Side-chain changes in an antibody Fv against a mycobacterial fatty-acid-CoA ligase

The target is a fatty-acid-CoA ligase from Mycobacterium, possibly a single domain of it.

Target sequence: MLARMDGVADAAVIGVPDQRLGEVGRAFVVARPGTGLDEASVIAYTREHLANFKTPRSVRFVDVLPRNAAGKVSKPQLRELG

Starting Fv, numbered sequentially along each chain: VH: QVQLQQSGAELVKPGASVKLSCKASGYTGTDPKMYWVKQRPGQGLEWIGEINVKKDKTNFNEKFKSKATLTVDKSSSTAYMQLSSLTSEDSAVYYCTRGRGIPYWGQGTLVTVSA VL: DIQMTQSPASLSVSVGETVTITCRASENILGSVAWYQQKQGKSPQLLVYAAYNLLDGVPSRFSGSGSGTQYSLKINSLQSEDFGSYYCQHKSPKSTTFGGGTKLEIK

Nothing here has been measured: every structure and every effect on binding is computed.

Step 1. If heavy Y104->N is made, binding is likely to be poorer. In the starting design, this CDR-H3 tyrosine rests on target G34 and hydrogen-bonds to its backbone. The variant cannot be placed reliably, but asparagine may be too short to do the same. The starting design remains the parent.

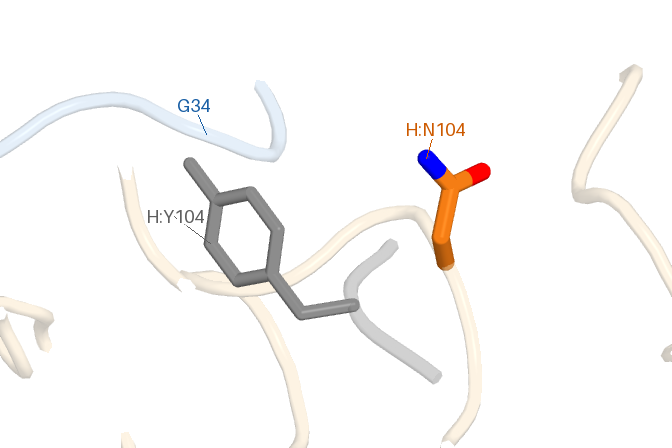
Heavy Y104->N beside target G34, with the old side chain gray, the new one orange and target residues blue. Only one of the repeated predictions is pictured each time, with dashes for its possible hydrogen bonds; the description keeps to bonds found in a majority of the models.

Step 2. Light Y49->I is predicted to be very unfavorable for binding. The framework tyrosine lies against target A9, R32 and P33, and with isoleucine no dependable complex emerges. A branched side chain probably cannot cover the same surface as a flat ring.

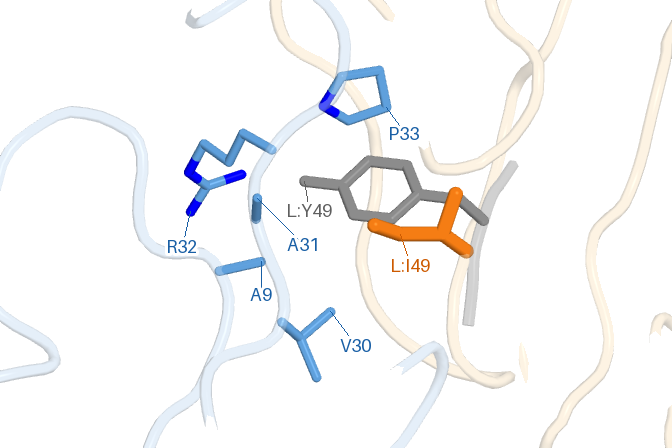
Light Y49->I with target A9, R32 and P33.

Step 3. What heavy R100->W, light S32->I and light K91->H do to modelled binding is weaken it greatly. In the parent, heavy R100 leans on target F61, light S32 grazes target D63 and V64, and light K91 forms a salt bridge with that aspartate. Histidine, mostly neutral, would probably lose the bridge, but the variant's geometry is uncertain and no single change can be blamed.

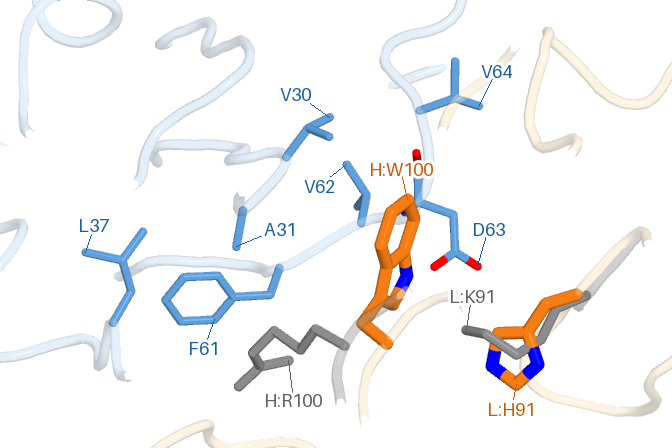
Heavy R100->W and light K91->H, overlaid on the parent's pose, near target F61 and D63.

Step 4. If the binder is changed by heavy G29->E, it is expected to bind more strongly. The CDR-H1 glycine only brushes target G36, whereas glutamate settles against it. Meanwhile heavy T30 loses its hydrogen bond to the target L37 backbone and its contact with target D38, and light L30 eases off target Q77. The added side chain may help, though the contacts do not fully explain a net gain. This variant becomes the parent.

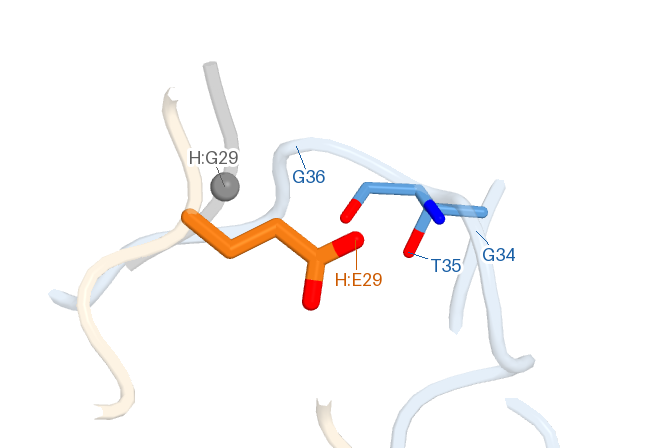
Heavy G29->E with target G34, T35 and G36.

Step 5. The heavy G101->E variant is predicted to be a far weaker binder than the parent. This CDR-H3 glycine sits at the edge of target P33, and the variant finds no convincing placement. A long, charged side chain may be hard to accommodate there.

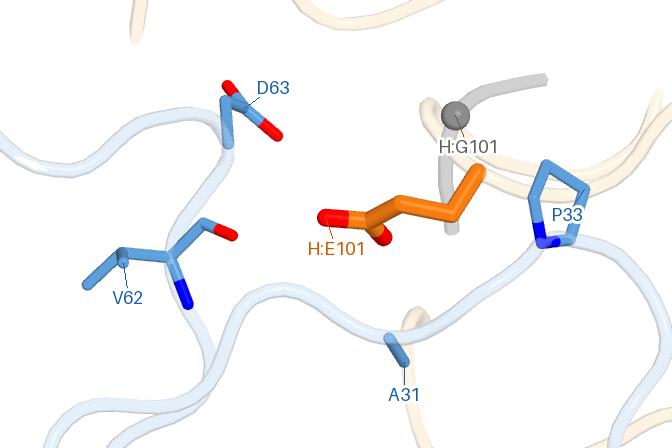
Heavy G101->E with target A31, P33, V62 and D63.

Step 6. Carrying heavy G101->A, the binder is expected to attach less firmly. Alanine touches target P33 as lightly as glycine does, but neighboring heavy R100 loses the hydrogen bond it makes to the target L37 backbone in the parent. Together with step 5, this suggests the loop needs glycine's small size or backbone freedom.

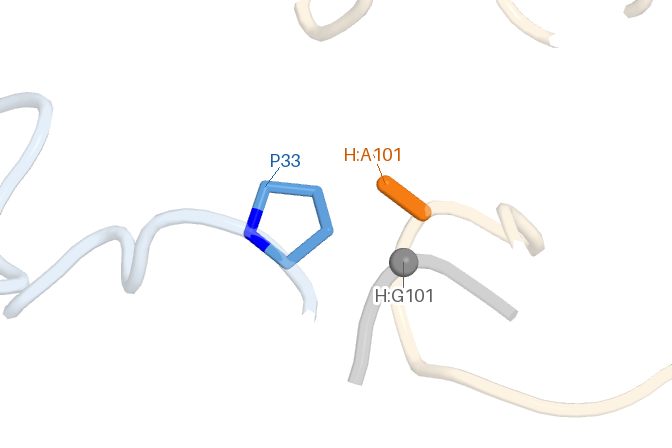
Heavy G101->A beside target P33.

Step 7. If heavy R100->I is made, predicted binding is much poorer. The arginine bonds to the target L37 backbone while lying against target F61. The variant has no trustworthy structure, but isoleucine is shorter and has no side-chain hydrogen-bond donor, which plausibly accounts for the loss.

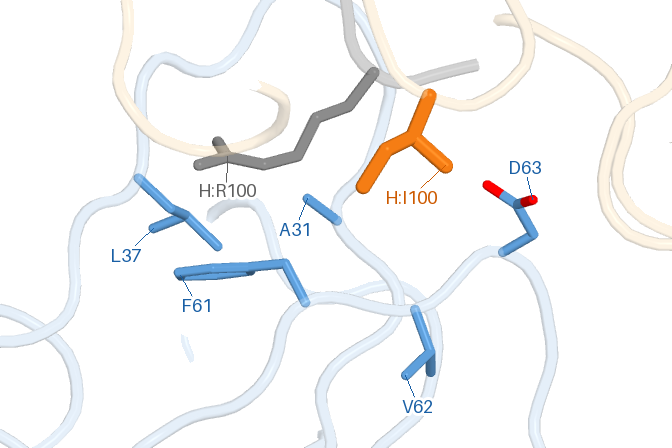
Heavy R100->I with target L37, F61 and D63.

Step 8. Light D56->N is roughly neutral for computed binding. The CDR-L2 aspartate's salt bridge with target R32 disappears, and asparagine makes no lasting contact, while light L30 closes onto target P66 and Q77. Either these effects cancel or the bridge is worth little. The parent is kept.

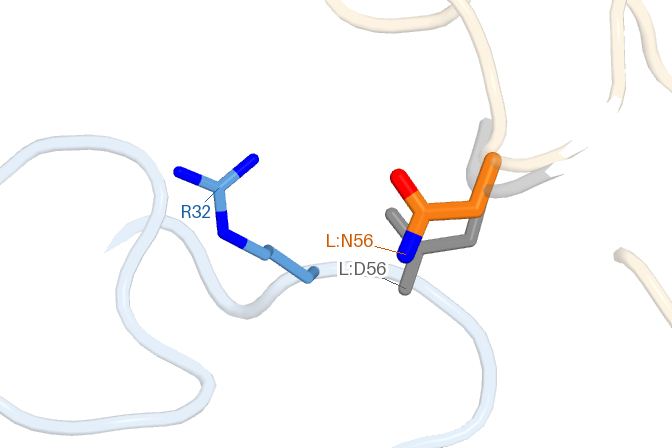
Light D56->N beside target R32.

Step 9. The predicted effect of heavy Y104->F, light G31->S and light S32->E is to weaken binding sharply. In the parent, heavy Y104 rests on target G34, both CDR-L1 residues skim target V64, and light S32 also skims target D63. Glutamate might repel that aspartate, but with no reliable complex and several changes at once, the cause stays open.

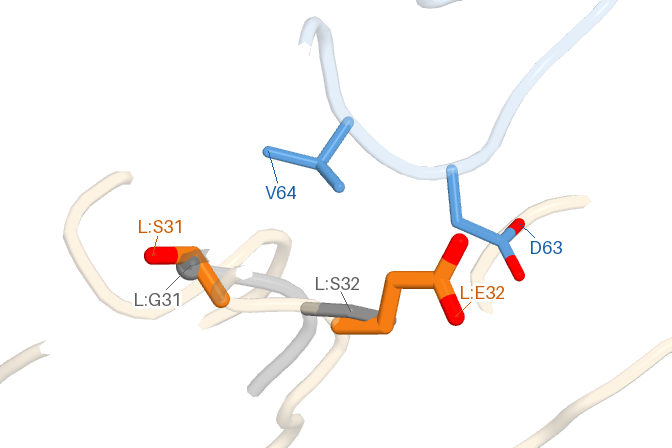
Light S32->E and light G31->S near target D63 and V64.

Step 10. If the binder receives light S32->M, light Y49->D and light N53->P, it is expected to bind far less strongly. Light S32 and N53 make only glancing contacts, the latter with target A9. The variant's position is unresolved. Given step 2, removing the ring from target A9, R32 and P33 is a likely contributor, though it is not isolated here.

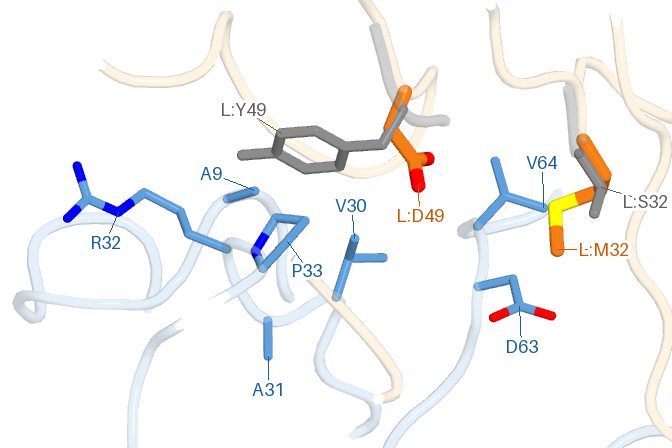
Light Y49->D and light S32->M, overlaid on the parent's pose, near target A9, R32, P33, D63 and V64.

Step 11. The light L30->F variant is modelled as a stronger binder than the parent. The CDR-L1 leucine only grazes target V64, P66 and Q77, while phenylalanine sits properly against the latter two. Aromatic faces pair well with proline rings, which probably helps here. The change is carried forward.

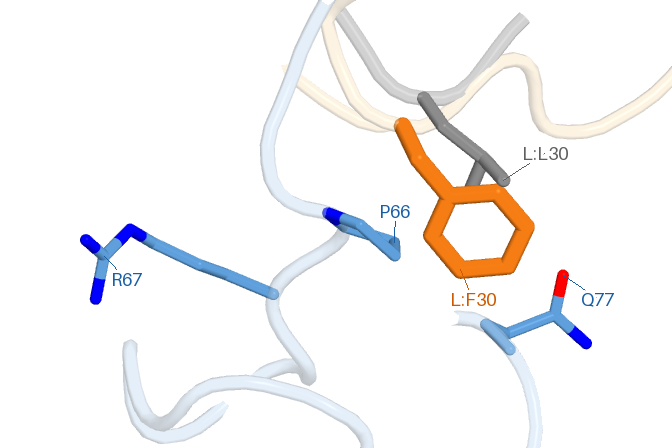
Light L30->F with target P66, R67 and Q77.

Step 12. Carrying heavy P103->W, the binder is predicted to hold less firmly. Either residue at this CDR-H3 position contacts target P33, but the surroundings shift. Heavy R100 trades its bond to the target L37 backbone for one to the target F61 backbone, and gains contact with target V62 and a salt bridge with target D63. Light L46 comes off target P33, and light S32 off target V64. The bulky indole seems to disturb more than the new contacts repay.

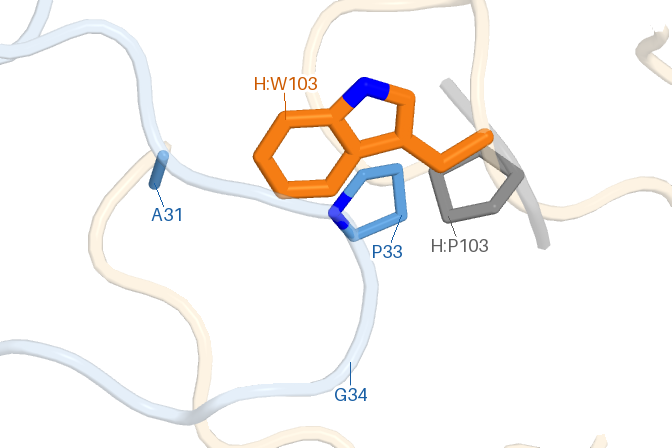
Heavy P103->W with target A31, P33 and G34.

Step 13. What heavy D56->G, heavy P103->W and light S32->N do to computed binding is weaken it severely. In the parent, heavy D56 in CDR-H2 has no stable target contact, heavy P103 meets target P33, and light S32 meets target V64. The result is worse than with tryptophan alone, so the other changes may add harm, but there is no dependable structure to show how.

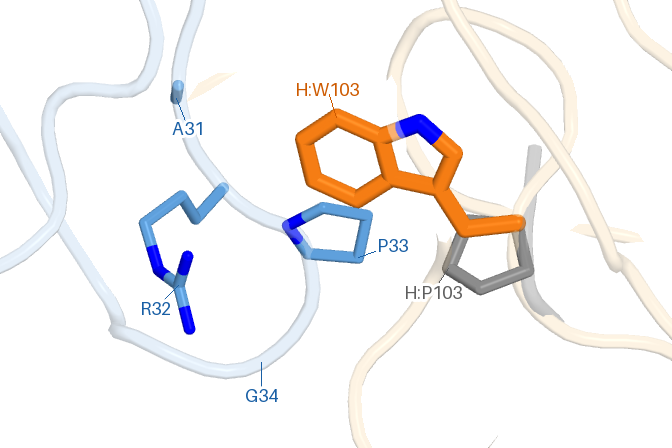
Heavy P103->W with target A31, R32, P33 and G34.

Step 14. If light F30->K is made, binding is expected to be poorer. The ring's packing against target P66 and Q77 gives way to faint contact with target V64 and Q77, and light S32 slips off target V64. Like leucine, lysine lacks the flat face this patch appears to prefer.

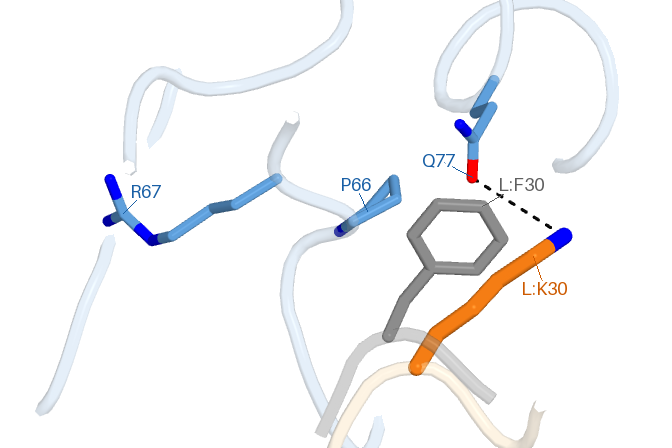
Light F30->K with target P66, R67 and Q77.

Step 15. Together, light Y52->K, light N53->F and light L55->N are predicted to be favorable for binding. In CDR-L2, light F53 covers target A9 and D10, where asparagine hardly reached the alanine, and nearby light Y49 extends its contact to target V30. Against that, light N55 has less contact with target P33 than leucine had, light K52 puts a positive charge near target R67 where tyrosine made no steady contact, and light S32 leaves target V64. The new ring may outweigh these costs, but no variant tests it alone. All three changes pass into the parent.

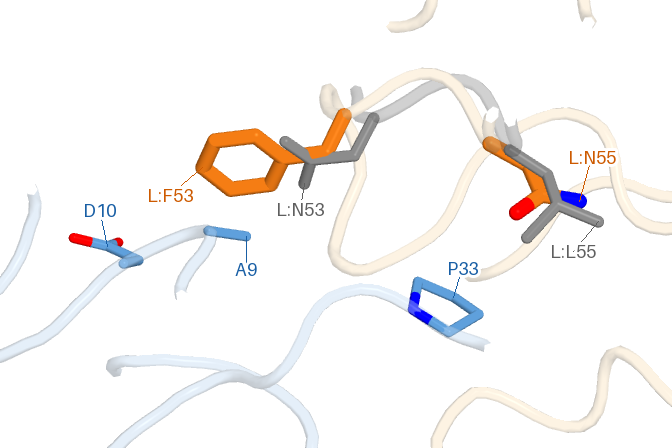
Light N53->F and light L55->N with target A9, D10 and P33.

Step 16. If this new parent is changed by heavy P103->W, it is predicted to bind less strongly. Tryptophan reaches target A31 as well as P33, and heavy E29 gains a hydrogen bond to the target G36 backbone. Heavy R100 again moves its backbone bond from target L37 to F61, and now packs against target V62 instead of F61. Light L46 again loses target P33. As in step 12, the bulk appears to displace more useful contacts.

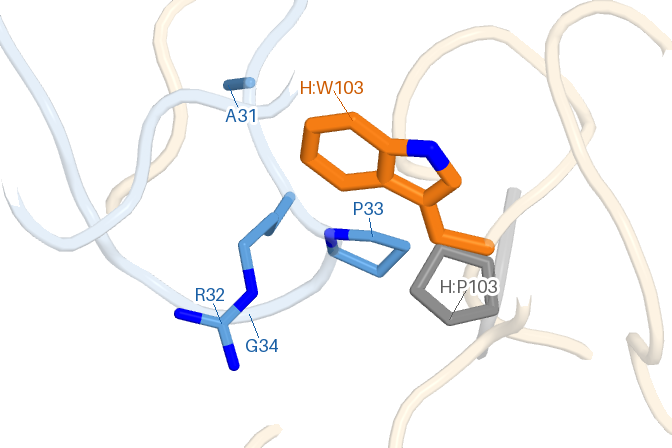
Heavy P103->W beside target A31 through G34.

Step 17. The variant with light F30->W, light Y49->V and light K91->D is computed to be a far weaker binder than the parent. It alters the ring on target P66 and Q77, removes the one on target A9, V30, R32 and P33, and replaces the salt-bridge partner of target D63 with a like charge. No credible placement results, and the individual effects cannot be separated.

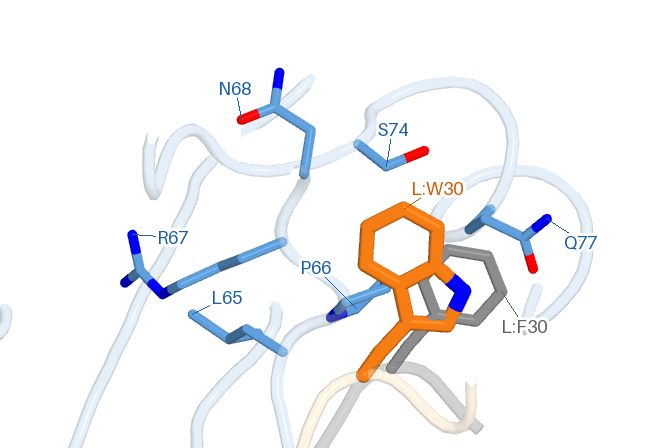
Light F30->W with target P66, R67 and Q77.

The best design is the parent from step 15, carrying heavy G29->E with light L30->F, Y52->K, N53->F and L55->N. It is predicted to bind far better than the start, with moderate confidence in the modelled interface.

Final sequence: VH: QVQLQQSGAELVKPGASVKLSCKASGYTETDPKMYWVKQRPGQGLEWIGEINVKKDKTNFNEKFKSKATLTVDKSSSTAYMQLSSLTSEDSAVYYCTRGRGIPYWGQGTLVTVSA VL: DIQMTQSPASLSVSVGETVTITCRASENIFGSVAWYQQKQGKSPQLLVYAAKFLNDGVPSRFSGSGSGTQYSLKINSLQSEDFGSYYCQHKSPKSTTFGGGTKLEIK

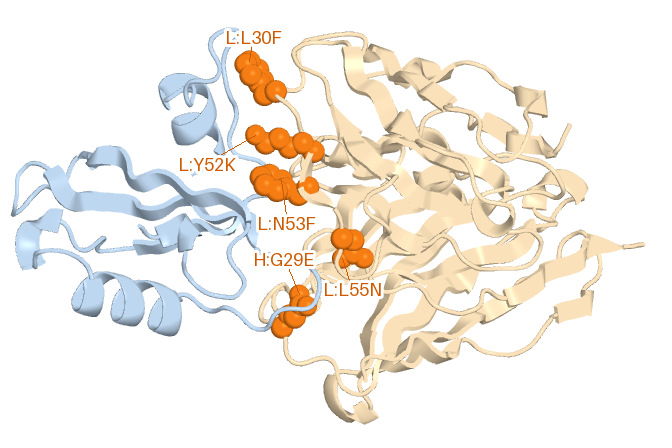
The final complex, with the target pale blue, the binder pale orange and side chains that differ from the start as orange spheres.

The predictions favor a binder that surrounds target P33 with an aromatic light Y49, an aliphatic light L46 and a compact heavy P103. They favor phenylalanine at light 30 against target P66 and Q77, and possibly at light 53 against target A9 and D10. Heavy 100 suits a long hydrogen-bond donor, arginine, spanning target F61 and the L37 backbone. Heavy 101 does best as glycine, heavy 104 prefers tyrosine to asparagine, and heavy 29 benefits from glutamate, which ends up against target T35. Light K91 supplies a positive partner for target D63, though it is never changed alone.

The predictions disfavor losing the ring at light 49 or light 30, shortening heavy R100 to isoleucine, and adding bulk at heavy 101 or 103, even when that bulk brings new contacts. Every combination that enlarges light S32 also fares badly, so a small residue there is the cautious choice.